Researcher: The target is an Xre-type transcriptional regulator from the Rhizobium/Agrobacterium group: MSRVKDDPSGNAVDVSTLKALSFQERLAIGLRRLKAERGLSNKDLAEQLGVSEAYMSQVTRAMRDVKLSTLDKMQREWNVIIEDLLRVTEDDLSRIEALKAHRGKKKAPETTS

The starting binder is a nanobody, numbered sequentially along its chain: QVQLQESGGGLVQPGGSLRLSCAASGRTSDTVASSWFRQAPGKEREFVAVALVFGDLTFYADSVQGRFTVSRDDAKNTVYLQMNSLKPEDTAVYYCAIRTKGSSGGYYDYWGQGTQVTVSS

Predicted structure:
């Protein structure tokens, strides 16, 4: 009956909220997620994409109107699907909030004694 | 439906600081982003900073990164721009703007009237 796996949006943000975010902002949010998931810096992403750190910094600050061909390059060089990179979800919000609440070094002992 | 009022502008010496405020009134619950822009005489209006409601994320223009800080106080429906280490090239009329859930793309639905910042000795 239910096709949970057929809902790729998961925790999609409210449609009105999504539509009001610029594509530059959506890209910046997606890059924050990508960097966190892969442990990469702007320098790493810039090197992989073949651009300057200044350019990458502008992209991650939602200041650059990238070309569509640059999105193709991002998809190839970072091995991402661009529509997934641009998809903003409630999970993005949860991840951001969790990072704020637990800033600092993680010390999670695996044993209790 | 939303009115924005900037305050805190003025004359300041190079190296000085100012804090701009943008008070919002009316229907503010649909705000998704609060932003600052500036326009110097004879120049195009340019982006300065934005504070997103989403994740409390902030973004800054290269020219102000590290010197300016944007913040929100949702209880007061106010956004601030703390401007430190001011330079003569920061002289401009500063505008606040907001985007709401009803907006399309990156449009800012509501704009303030602007406040003058002048950095001169």

How does it sit?

Modeller: Every structure and binding outcome here is a computer prediction, not a measurement. The binder's CDR1 and CDR3 meet the target helix spanning Ser16 to Ala20. CDR2 covers a largely hydrophobic patch around target Ile29, Leu93 and Ile96, while the framework reaches target Arg61 and Met63.

Researcher: Take Asp56Ile with Leu57Ile in CDR2. Asp56 forms a salt bridge with target Lys100 but lies near the like-charged Glu97, and Leu57 rests on target Ile29 and Ile96.

Modeller: Predicted binding is stronger, and both edits enter the running best. Ile56 only grazes Glu97, while Ile57 meets Ile29 and Leu93. Binder Leu52 gains target Leu21, and Gly102 gains a backbone hydrogen bond to target Ser16, though Phe54 and Gly55 lose contacts. Relieving charge repulsion may help, but the edits cannot be credited separately.

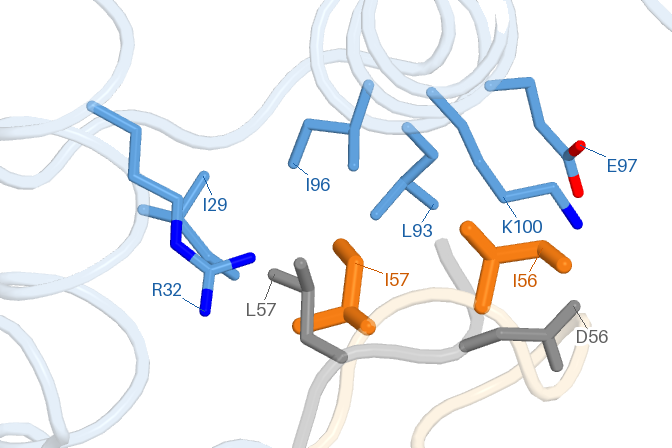
Asp56Ile and Leu57Ile near target Ile29, Leu93, Glu97 and Lys100, with old side chains gray, new ones orange and target residues blue. Dashes in these pictures mark polar contacts in a single prediction; the discussion ignores those that don't recur across predictions.

Researcher: What about Ile57Tyr with Ser103Trp? Ile57 touches target Ile29 and Leu93, and Ser103 in CDR3 bonds backbone to backbone with target Ala20.

Modeller: The variant is far inferior by the score and has no reliable placement. Both edits add bulky rings at close contacts, so either could cause crowding.

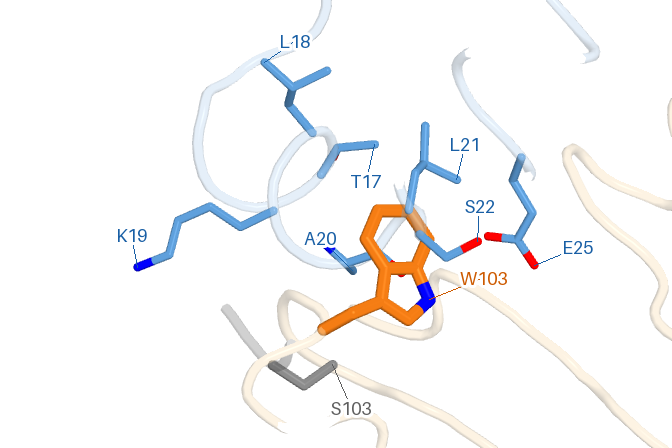
Ser103Trp, overlaid on the earlier pose, near target Lys19, Ala20 and Leu21.

Researcher: And Ile57Asn with Gly102Asp? Ile57 has the same hydrophobic partners, and Gly102 has its backbone bond to target Ser16.

Modeller: Predicted binding is much weaker, with the arrangement uncertain. Asparagine brings a polar amide to a greasy patch, while aspartate adds charge and limits glycine's backbone freedom. Either might be responsible.

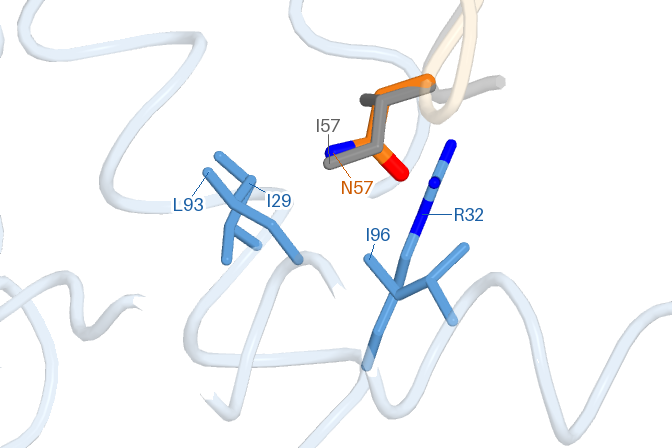
Ile57Asn, overlaid on the earlier pose, near target Ile29, Arg32 and Leu93.

Researcher: How does Leu52Lys fare? This CDR2 leucine lies against target Leu21.

Modeller: It is far inferior by the score, and no dependable pose emerges. Although target Glu25 is nearby, the position probably needs a nonpolar side chain, since burying a charge is costly.

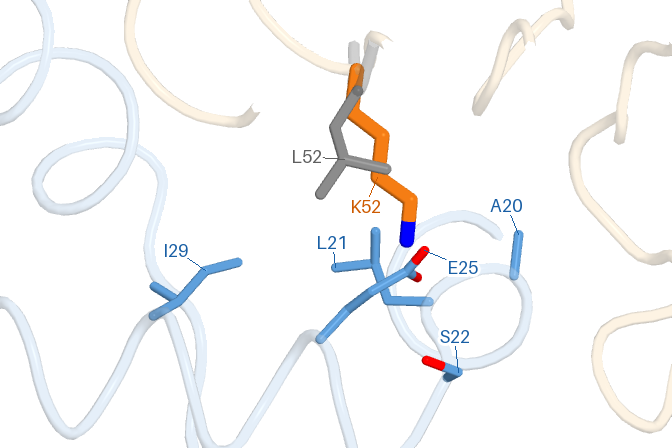
Leu52Lys, overlaid on the earlier pose, near target Leu21, Glu25 and Ile29.

Researcher: Consider Lys101Arg with Gly105Ser in CDR3. Lys101 forms a salt bridge with target Asp14 and touches Ser16, and Gly105 bonds to the backbone of target Lys19.

Modeller: Predicted binding is much weaker, and the complex is poorly defined. Arginine keeps the charge but changes its shape, and serine adds a side chain where there was none. The loop may be sensitive to either.

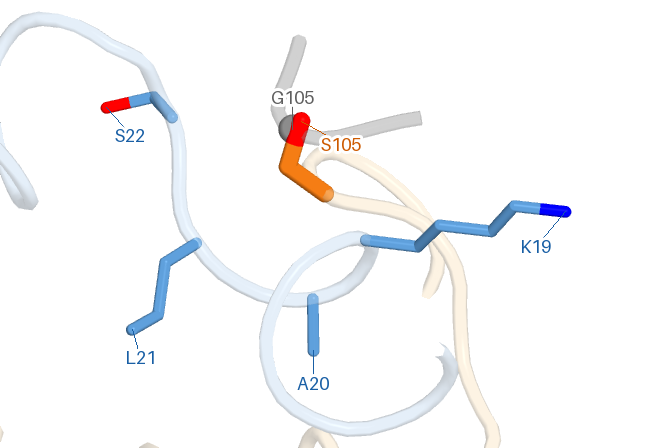
Gly105Ser near target Lys19, Ala20 and Leu21.

Researcher: What happens with Val32Gln and Thr58Ser? Val32 in CDR1 contacts target Thr17, Ala20 and Leu21, while Thr58 in CDR2 just brushes target Arg32.

Modeller: By the score it is far inferior, with no trustworthy pose. A long polar glutamine seems ill suited to valine's snug site, though Thr58Ser may contribute.

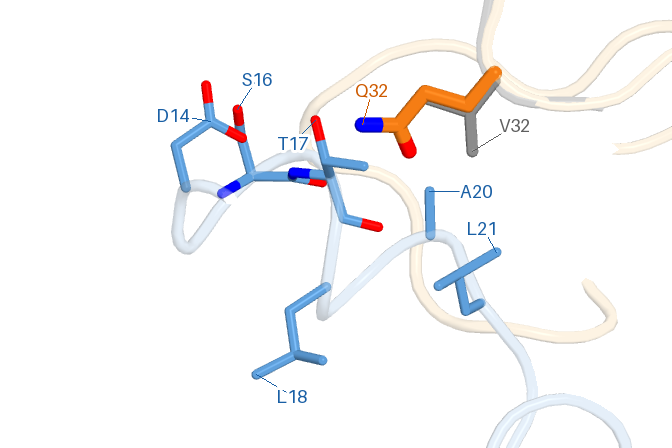
Val32Gln, overlaid on the earlier pose, near target Thr17, Ala20 and Leu21.

Researcher: And Arg99Trp? This CDR3 arginine hydrogen-bonds to the backbone of target Ala20 and forms a salt bridge with Glu25.

Modeller: Predicted binding is much weaker, and the binder finds no convincing position. Tryptophan cannot make that salt bridge and is probably the wrong shape to reach both partners.

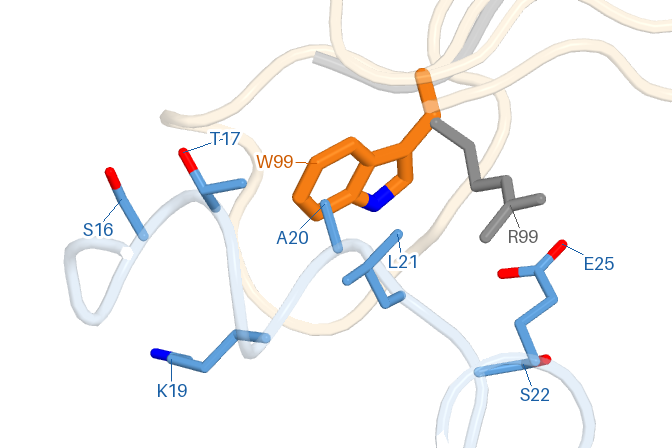
Arg99Trp, overlaid on the earlier pose, near target Ala20 and Glu25.

Researcher: What about Val53Pro in CDR2? The valine only skims target Leu93.

Modeller: This variant is superior by the score and becomes the running best. Pro53 settles against Leu93, and binder Leu52 gains target Ile29. The ring plausibly supplies a nonpolar surface while holding the loop in a favorable shape.

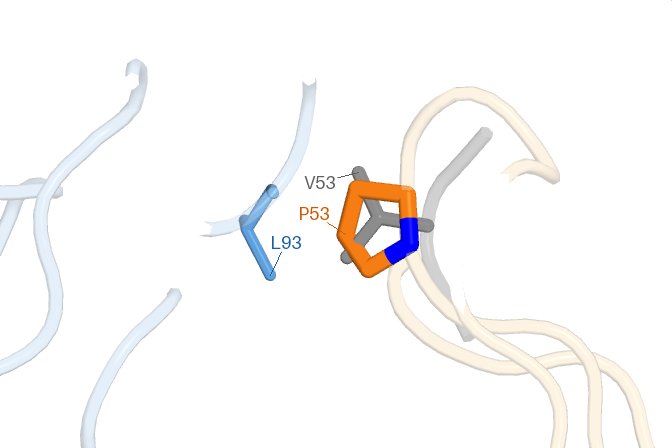
Val53Pro beside target Leu93.

Researcher: How about Arg99Lys? Arg99 still links the target's Ala20 backbone and Glu25.

Modeller: Predicted binding is much weaker, with no reliable pose. Together with the tryptophan result, this suggests that positive charge is not enough. Arginine's broad guanidinium group can donate hydrogen bonds to both partners, which lysine's shorter side chain may not manage.

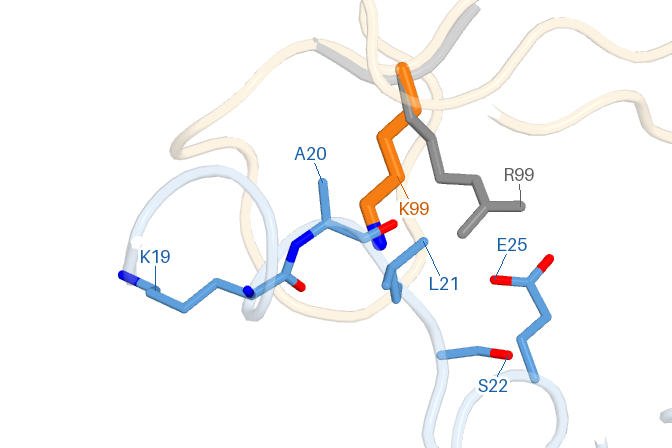
Arg99Lys, overlaid on the earlier pose, near target Ala20 and Glu25.

Researcher: Take Leu52Gln with Ile56Leu. Leu52 contacts target Leu21 and Ile29, and Ile56 now lies along target Ser94 and Arg95.

Modeller: The pair is far inferior by the score, and its placement is unresolved. Like lysine, glutamine at 52 puts a polar group among hydrophobic partners. That is a likely cause, but the changed branching at 56 could also matter.

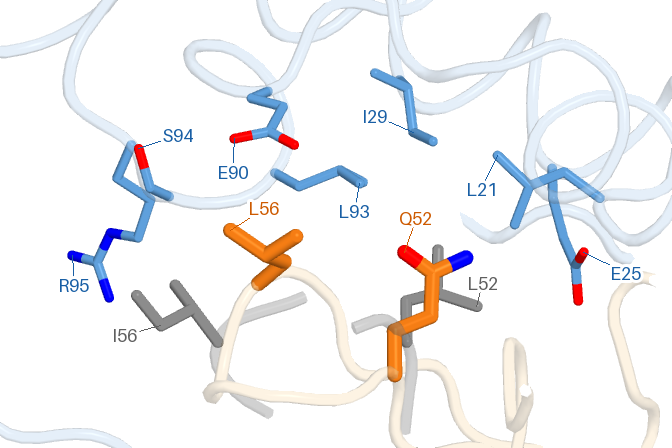
Leu52Gln and Ile56Leu, overlaid on the earlier pose, near target Leu21, Ile29, Ser94 and Arg95.

Researcher: And Gly55Thr? This CDR2 glycine has no persistent contact with the target.

Modeller: Predicted binding is much weaker, and the pose is uncertain. Contacts do not explain this. Glycine may allow a turn that the branched threonine resists.

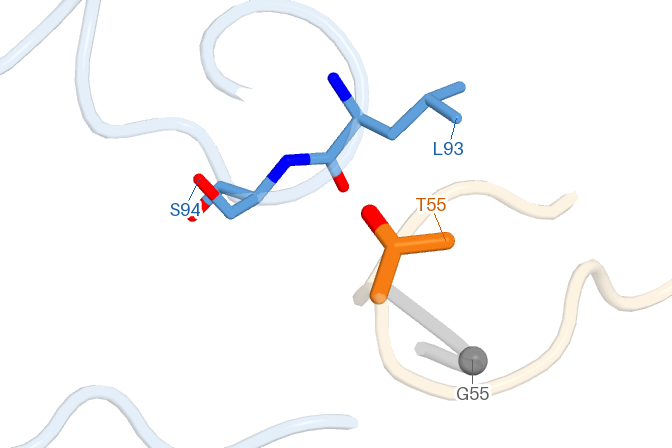
Gly55Thr, overlaid on the earlier pose, near target Leu93 and Ser94.

Researcher: What of Ser34Met with Phe54Tyr? Ser34 in CDR1 has no regular target partner, and Phe54 in CDR2 leans on target Leu93.

Modeller: Predicted binding is stronger, so the running best takes both edits. Tyr54 keeps Leu93, adds Ser94 and hydrogen-bonds to target Glu90. Binder Phe47 loses target Met63, and Leu52 loses Ile29. Tyrosine's hydroxyl seems suited to the patch's polar rim. Met34 makes no steady target contact, but an indirect contribution cannot be excluded.

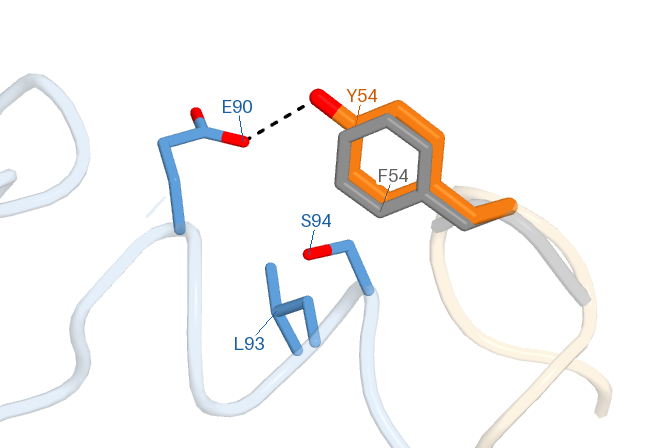
Phe54Tyr near target Glu90, Leu93 and Ser94.

Researcher: Consider Ile57Asn with Ser103Asn. Ile57 still touches target Ile29 and Leu93, and Ser103 still bonds to the backbone of target Ala20.

Modeller: It is far inferior by the score, without a dependable pose. Both variants carrying Asn57 fare badly, consistent with a need for hydrophobic contact there, but neither isolates that edit.

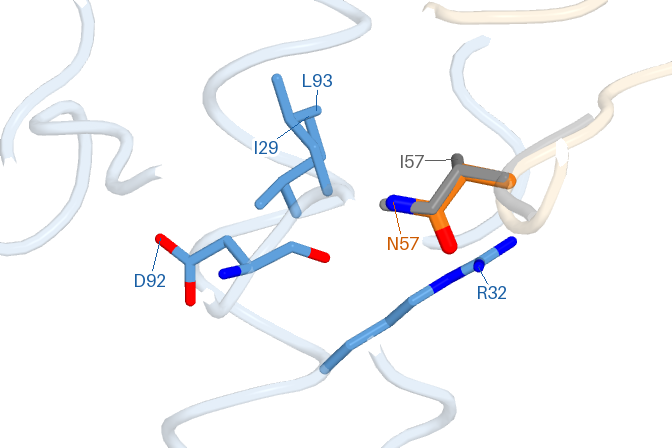
Ile57Asn, overlaid on the earlier pose, near target Ile29, Arg32 and Leu93.

Researcher: How does Lys101Gln do? Lys101 pairs with target Asp14 and rests against Ser16.

Modeller: Predicted binding is much weaker. Gln101 only brushes target Lys19, and binder Gly102 and Ser103 lose their backbone bonds. New contacts from binder Phe47 to target Met63 and binder Ile56 to target Glu97 do not compensate. The lysine's salt bridge probably helps hold this stretch of CDR3 in place.

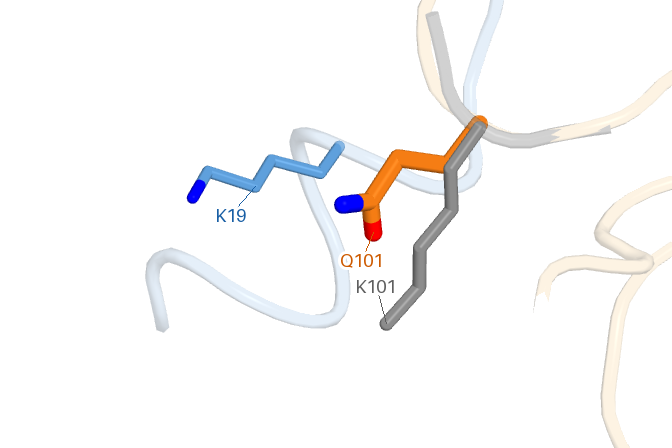
Lys101Gln near target Lys19, with the old binder overlaid on the new pose.

Researcher: And Gly105Asp? Gly105 makes its backbone bond with target Lys19.

Modeller: The variant is inferior by the score. Asp105 scarcely reaches Lys19, despite their opposite charges. The backbone bonds of binder Gly102 and Ser103 also disappear, while Ile57 gains target Arg32. A side chain here seems to disturb the loop's close approach, which would fit the serine variant too.

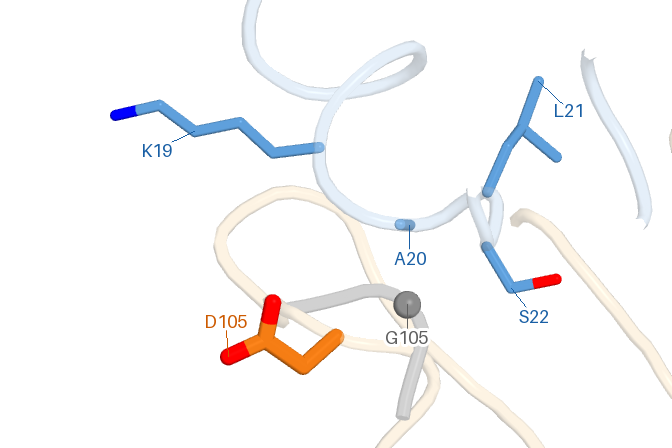
Gly105Asp near target Lys19, Ala20 and Leu21.

Researcher: What about Val32Thr with Pro53Ala? Val32 sits against target Thr17 and Ala20, and Pro53 against target Leu93.

Modeller: Predicted binding is much weaker, with no credible placement. Threonine swaps a methyl for a hydroxyl, while alanine gives up proline's rigidity and some nonpolar surface. Either could account for the result.

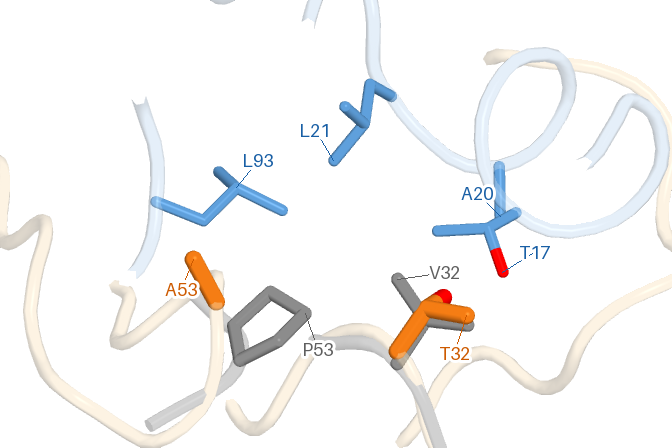
Val32Thr and Pro53Ala, overlaid on the earlier pose, near target Thr17, Ala20 and Leu93.

Researcher: Which design is best overall?

Modeller: The one carrying Ser34Met, Val53Pro, Phe54Tyr, Asp56Ile and Leu57Ile. Its predicted binding is much stronger than the starting design's, and its interface is modelled with confidence. Its sequence is: QVQLQESGGGLVQPGGSLRLSCAASGRTSDTVAMSWFRQAPGKEREFVAVALPYGIITFYADSVQGRFTVSRDDAKNTVYLQMNSLKPEDTAVYYCAIRTKGSSGGYYDYWGQGTQVTVSS

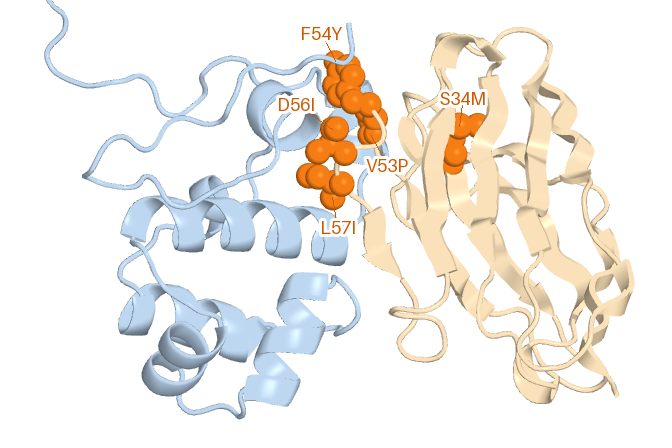
The final complex, with the target pale blue, the binder pale orange and side chains that differ from the start as orange spheres.

Researcher: What does this target want from a binder?

Modeller: The predictions favor a hydrophobic CDR2 face, with Leu52, Pro53, Ile56 and Ile57 covering target Leu21, Ile29, Leu93 and Ile96, and Tyr54 reaching target Glu90 at the rim. Binder Val32 fits against target Thr17 and Ala20. Binder Phe59 and Asp62 both meet target Arg61, though neither is varied here.

In CDR3 they favor precise polar contacts: Arg99 for target Glu25 and the Ala20 backbone, Lys101 for target Asp14, and small residues at 102, 103 and 105 whose backbones bond to the target helix.

They argue against a polar or charged residue at binder position 52, replacing Arg99 even with lysine, neutralizing Lys101, and adding side chains at Gly55 or Gly105. Polar residues at 32 and 57 and larger ones at 102 and 103 also look unfavorable, though that evidence comes only from paired edits.